# Side-chain swaps in a minibinder against YtrA

The target is the bacterial HTH-type transcriptional repressor YtrA.

Target sequence: MHLTLDHHSGVPISQQITGQIKYLVVSGGLAPGERIPSVRALAARLRLNPTTVARVYRQLEAEGVIFTHPGRGAFVAGRPPGLTQAEQRRRLEGDIRRLLVEAGRLGVSFPDLQRWIEEEIGQIEQLRDAR

Starting binder sequence: ESEAERKWIRLALRFQRLLNVFRSQAKLHPKDPEKVRAAYEKVRRAIRELYRKNPEVEGAEEAFEHAMRKLERLYEEAKRRQ

Structure prediction before any mutation:
Amino acid sequence: MHLTLDHHSGVPISQQITGQIKYLVVSGGLAPGERIPSVRALAARLRLNPTTVARVYRQLEAEGVIFTHPGRGAFVAGRPPGLTQAEQRRRLEGDIRRLLVEAGRLGVSFPDLQRWIEEEIGQIEQLRDAR
Amino acid sequence: ESEAERKWIRLALRFQRLLNVFRSQAKLHPKDPEKVRAAYEKVRRAIRELYRKNPEVEGAEEAFEHAMRKLERLYEEAKRRQ
Repeated sequence: MHLTLDHHSGVPISQQITGQIKYLVVSGGLAPGERIPSVRALAARLRLNPTTVARVYRQLEAEGVIFTHPGRGAFVAGRPPGLTQAEQRRRLEGDIRRLLVEAGRLGVSFPDLQRWIEEEIGQIEQLRDAR
Repeated sequence: ESEAERKWIRLALRFQRLLNVFRSQAKLHPKDPEKVRAAYEKVRRAIRELYRKNPEVEGAEEAFEHAMRKLERLYEEAKRRQ
């Protein structure tokens, strides 16, 4: 597992770490049950305060993205059992609305946004197929 | 990783998937204590059955007890949010 931090992006470092770990899980770069580095090992690798990484891991575990076990370490969690399509839509529709609002605020046309979404989907599918 | 460690990880992952079932139900029904309680009881039973069917995995009892403690914490947290 390797992560790339941008200290100048304006995005908090903890949010960058959380987002990249989740992206690796979704794209197949981290498999369910795969061991991930300890808080100390990751903090050393990224040159971060361990308390920052510990907070990220606590949040990821609270969301069910990873699990920890005393004396054994940290692991990628399995996907939750399927939601109905209606439940999936309710879970995601707020996020979709927020994306559309931000695109509107930045003056991005909806066709451009659709094209960018297709590019990101293609990237994830390529990464999953390479596995 | 040894074969024993891989078996333990696979079992722990199955316990964790059951805990994620509870998390999903508690999130979907934040104001419905009856549905949250029903989800808790169903997951609790499933964790016990999974343990019973895997007694030979080294460390299975440790993983089971840990999963049960996590489930209890998650249930208490869900009740407080109501």

All structures and binding effects are computational predictions, not experimental measurements.

## The target's F67 strand and the interface edges

In round 1, variant A12K/R17M has far lower predicted target affinity than the running best, here the starting design. On binder helix 1, A12 rests against target F67; the longer lysine keeps that contact and hydrogen-bonds to target H69. Binder R17 only skims target G78, R79 and P81, whereas methionine settles on G78. Elsewhere, binder N20 and R23 stop packing against target G64, and binder E62 loses its salt bridge to target R72. The added bulk at position 12 may displace the helix, but neither swap is tested alone.

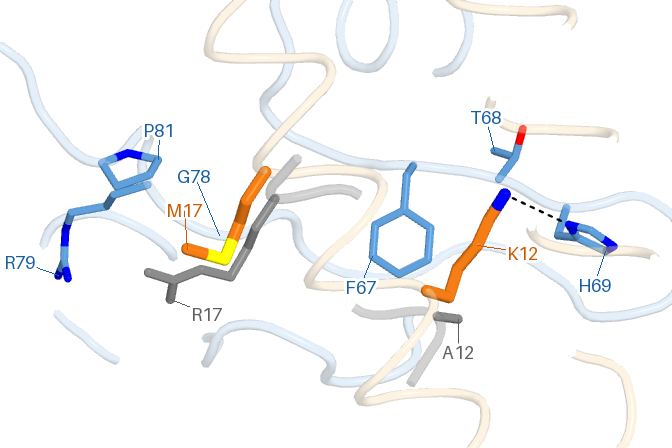
A12K/R17M near target F67, H69, G78 and P81, with old side chains in gray, new ones in orange and target residues in blue. Dashes in these pictures mark polar contacts in a single prediction; a bond that most other predictions lack is treated as absent in the text.

In round 2, the binder carrying E58L is predicted to roughly match the running best in binding the target. This binder loop position only grazes target R72 as either glutamate or leucine, which may explain why removing the charge matters little. The swap is not kept.

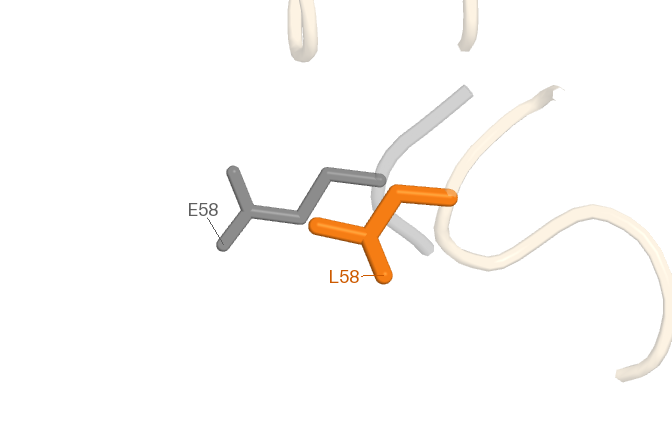
E58L, with no target residue close enough to be drawn.

In round 3, R23A/L28M is expected to leave the binder holding the target about as tightly. On binder helix 1, alanine gives up the hydrogen bonds from R23 to the backbone of target E61 and A62, and its contact with G64. Binder M28 retains leucine's contact with target E87 and adds L83, while binder L13 and N20 lose some contacts. Gains and losses may offset each other, or both may be minor. The starting design stays.

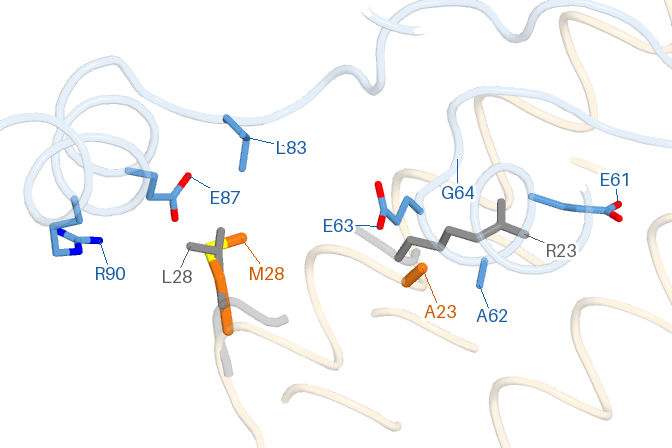
R23A/L28M near target E61, A62, G64, L83 and E87.

In round 4, variant W8Y/A12P has far lower predicted affinity than the running best. Binder W8 originally lies against target H69, R72 and F75, and binder A12 against target F67. The variant cannot be placed reliably on the target, so its contacts are unknown. Proline lacks a backbone amide hydrogen and plausibly disrupts helix 1, though the smaller ring at position 8 could also contribute.

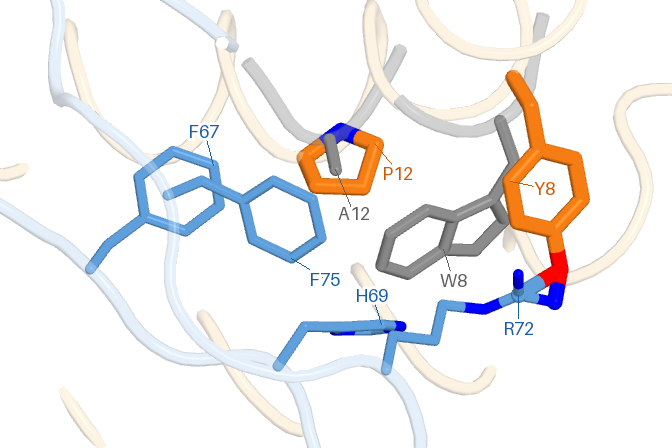
W8Y/A12P with target F67, H69, R72 and F75.

In round 5, the binder carrying L28V performs about as well as the running best in modelled binding. Valine preserves leucine's contact with target E87, and binder S24 comes to rest against target L83. This end of helix 1 appears to tolerate a smaller hydrophobic side chain, but the swap is not carried forward.

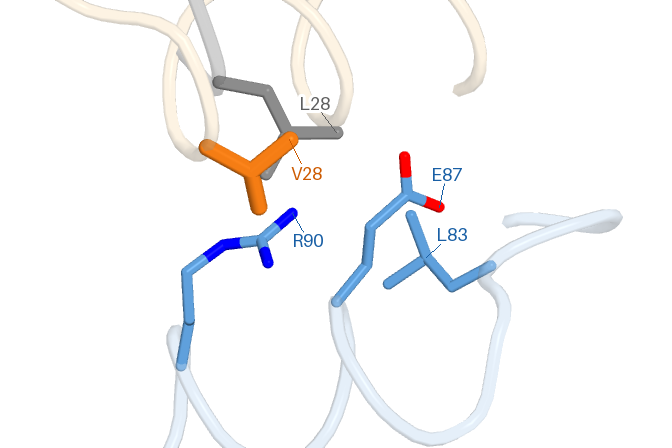
L28V near target L83, E87 and R90.

## The surface around target H69 and F75

In round 6, W8H/H66S is predicted to leave the binder holding the target far less tightly. Binder H8 hydrogen-bonds to target H69 and R72 but lacks tryptophan's reach to F75, and binder I9 loses target G33. On binder helix 3, H66 lies against target H69 and hydrogen-bonds to the T68 backbone, whereas serine only brushes H69. The new polar bonds apparently cannot replace the packing lost across the two sites.

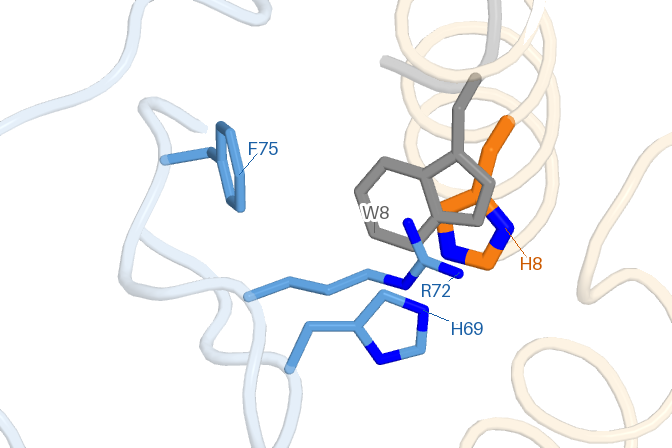
W8H near target H69, R72 and F75.

In round 7, variant Q16H/H66T has higher predicted affinity than the running best and replaces it. On binder helix 1, H16 keeps glutamine's contact with target F67 but not A77. Binder T66 stays against target H69 and hydrogen-bonds to it, replacing histidine's bond to the T68 backbone. Binder E62 loses its packing with target H69 and its salt bridge to R72. A ring beside target F67 or a compact hydrogen-bonding partner for H69 could explain the gain; their effects cannot be separated.

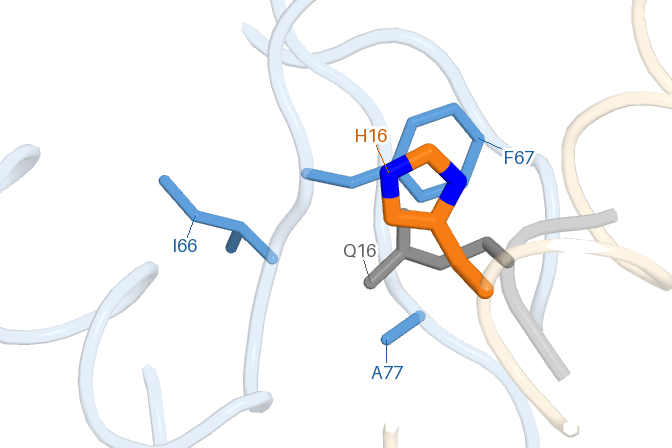
Q16H near target I66, F67 and A77.

In round 8, the binder carrying I9S/L13Y falls far short of the running best in predicted binding. On binder helix 1, I9 covers target G33 and F75, while serine scarcely reaches F75. Binder Y13 retains leucine's contacts with target P32, G33, F67 and A77 and adds G78, and the binder's E62 salt bridge returns. Lost hydrophobic cover at position 9 is a plausible cause, as is crowding by tyrosine.

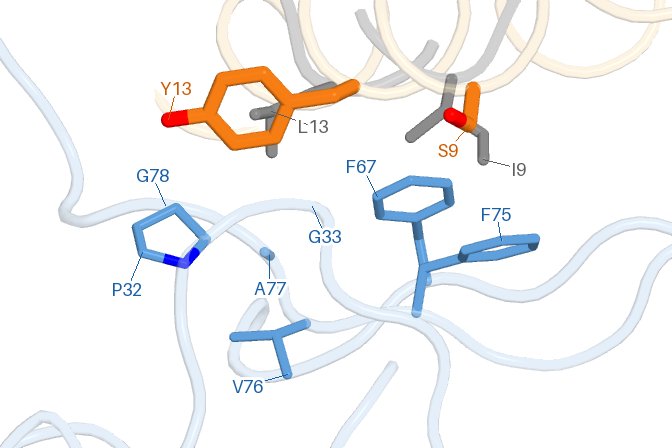
I9S/L13Y near target P32, G33, F67, F75 and A77.

In round 9, W8F/V36I is expected to weaken the binder's hold on the target. Binder F8 still meets target H69 and R72 but loses F75, even as binder E62 regains contacts with target H69 and R72. Position 36, on binder helix 2, makes no lasting target contact with either side chain. As in round 6, a smaller ring seems unable to span the patch, although V36I could have an effect within the binder.

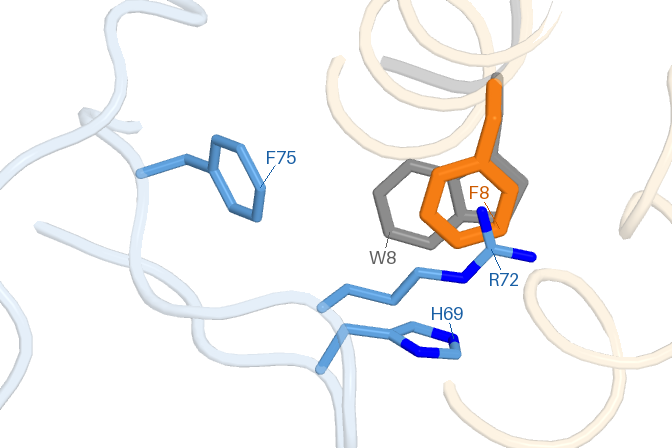
W8F near target H69, R72 and F75.

## The target's arginine-bearing edges

In round 10, variant S24A/H29Y has higher computed affinity and becomes the running best. Late in binder helix 1, S24 hydrogen-bonds to target R91; alanine instead sits against the hydrophobic L83. In the following binder loop, tyrosine lies against target R90, which histidine only grazed. Binder V21 also gains packing with target P80, and binder K27 with target R91. Closer packing across this region may outweigh the lost hydrogen bond, though neither swap can be credited alone.

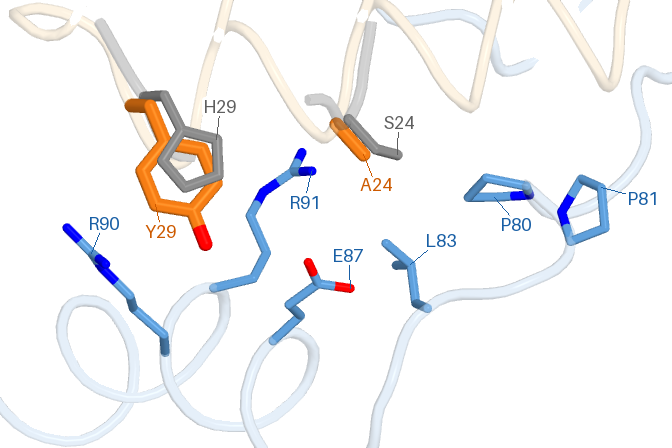
S24A/H29Y near target P80, L83, R90 and R91.

In round 11, the binder carrying E5R is predicted to underperform the running best in binding the target. Near the start of binder helix 1, E5 forms a salt bridge with target R35, whereas arginine finds no stable partner. This single swap suggests that a negative charge belongs opposite target R35.

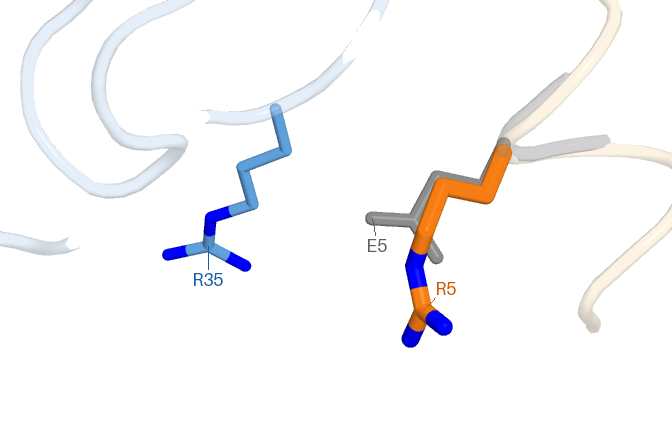
E5R near target R35.

In round 12, K27V/Y29M leaves the modelled binder attached less tightly. Valine removes the like-charge pairing of binder K27 with target R91, but also their packing. Binder M29 loses tyrosine's contact with target R90, and the backbone of binder L28 no longer hydrogen-bonds to that arginine. These losses seem to outweigh both the relief of repulsion and the return of the binder's E62 salt bridge.

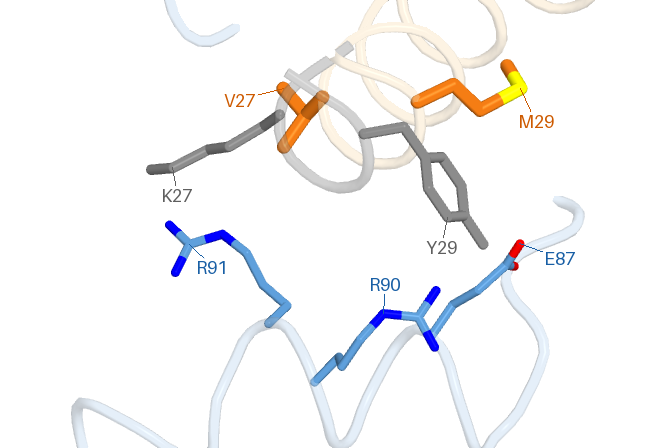
K27V/Y29M near target E87, R90 and R91.

In round 13, variant G59F/E62V has far lower predicted affinity than the running best. Before and after, binder loop position 59 only skims target R72, and binder position 62, on helix 3, only skims target H69. The contacts do not explain the drop. One possibility is that the loop needs glycine's backbone flexibility.

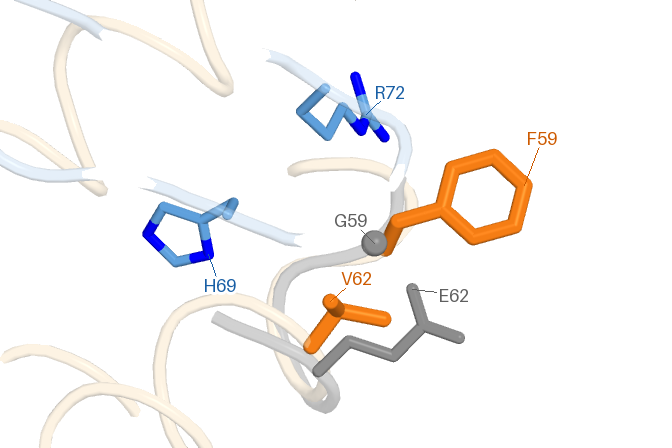
G59F/E62V near target H69 and R72.

## The target's P80 loop and adjoining helix

In round 14, the binder carrying N20Y/V21I is predicted to bind far more weakly than the running best. Midway along binder helix 1, N20 hydrogen-bonds to the backbones of target G64 and G78. Tyrosine stays against target G64 and P80 but trades those bonds for one to R91. Binder I21 keeps valine's contact with target P81 and loses P80. Binder L13, R17 and R23 also lose contacts, although binder H16 gains target A77. The pattern suggests that a bulky ring cannot replace a short amide bridging two target loops, but V21I may contribute.

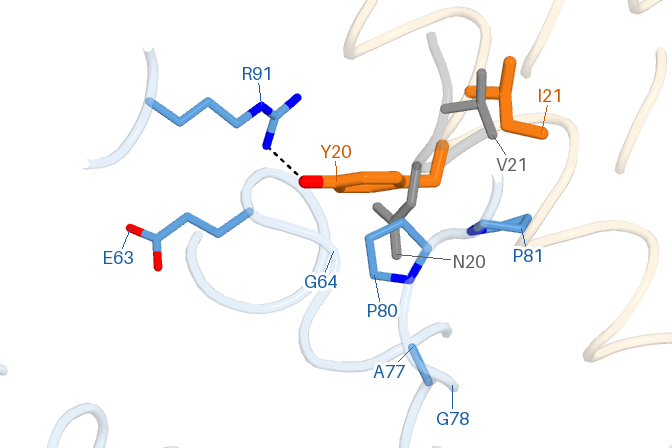
N20Y/V21I near target G64, G78, P80, P81 and R91.

In round 15, V21L is expected to leave the binder holding the target more tightly, and it joins the running best. Binder V21 contacts target P80 and P81, while leucine contacts P81 and L83. The gain belongs to this swap alone, probably because the longer side chain reaches the hydrophobic target L83.

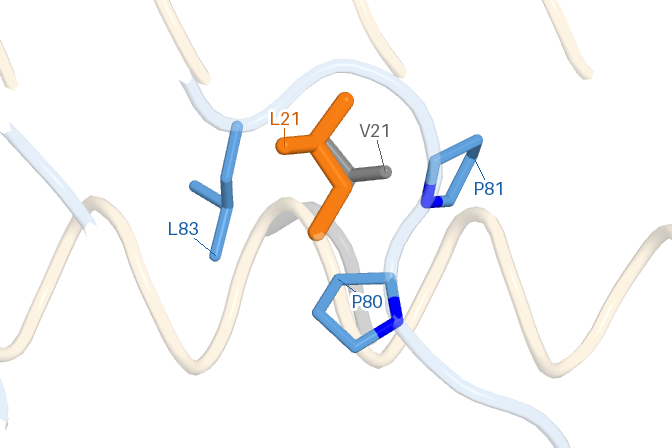
V21L near target P80, P81 and L83.

In round 16, variant Q25M has predicted affinity similar to the running best and is not kept. On binder helix 1, Q25 hydrogen-bonds to target E87, while methionine only brushes L83 and E87. That hydrogen bond appears to add little.

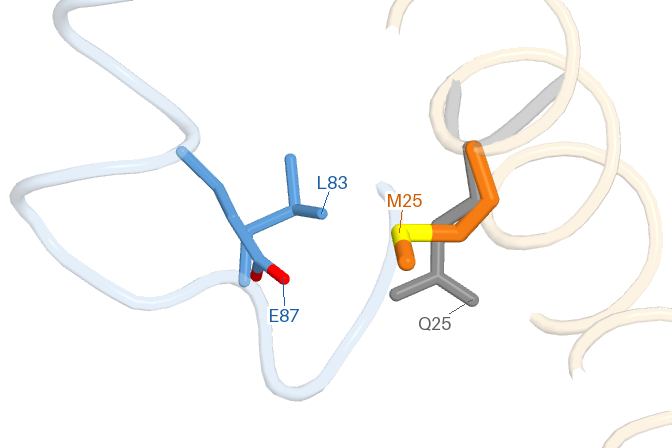
Q25M near target L83 and E87.

## The interface as a whole

The best design overall comes from round 15 and carries Q16H/V21L/S24A/H29Y/H66T. It is predicted to bind far better than the starting design, and its interface is modelled with confidence.

Final binder sequence: ESEAERKWIRLALRFHRLLNLFRAQAKLYPKDPEKVRAAYEKVRRAIRELYRKNPEVEGAEEAFETAMRKLERLYEEAKRRQ

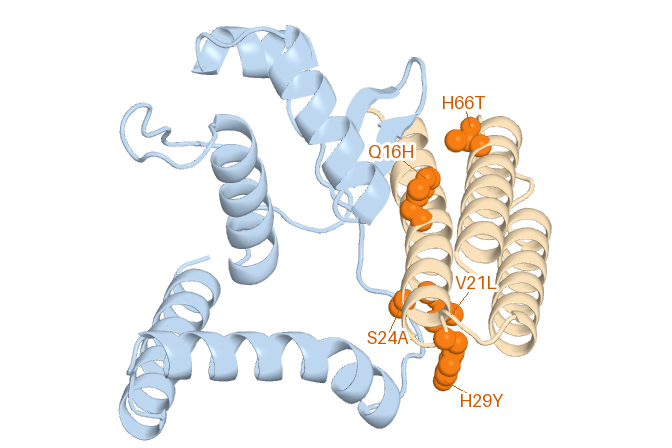
The whole final complex, with the target in pale blue, the binder in pale orange and side chains that differ from the start as orange spheres.

The predictions favor a binder whose helix 1 carries most of the interface. Binder W8 supplies a large ring spanning target H69, R72 and F75. Binder I9, A12 and L13 provide aliphatic cover for target P32, G33, F67, F75 and A77, with binder H16 also beside target F67. Farther along, a leucine at binder position 21 and a small alanine at 24 meet target L83. Binder Y29 arrives together with A24, but its contact with target R90 is not evident in the final model, so its role is less certain.

The favored polar groups are an acid at binder position 5, facing target R35, and a short amide at 20, bridging the backbones of target G64 and G78. From helix 3, binder T66 rests against target H69, while binder K70, never varied, pairs with target E61 and the T68 backbone.

Binder positions 23, 25, 28 and 58 tolerate the swaps tried. The predictions argue against arginine at position 5. Less directly, because the swaps come in pairs, they disfavor smaller rings at 8, serine at 9 or 66, lysine or proline at 12, tyrosine at 20, K27V/Y29M and G59F/E62V. Overall, they favor close packing that preserves the binder's N20 bridge over new hydrogen bonds gained at the cost of fit.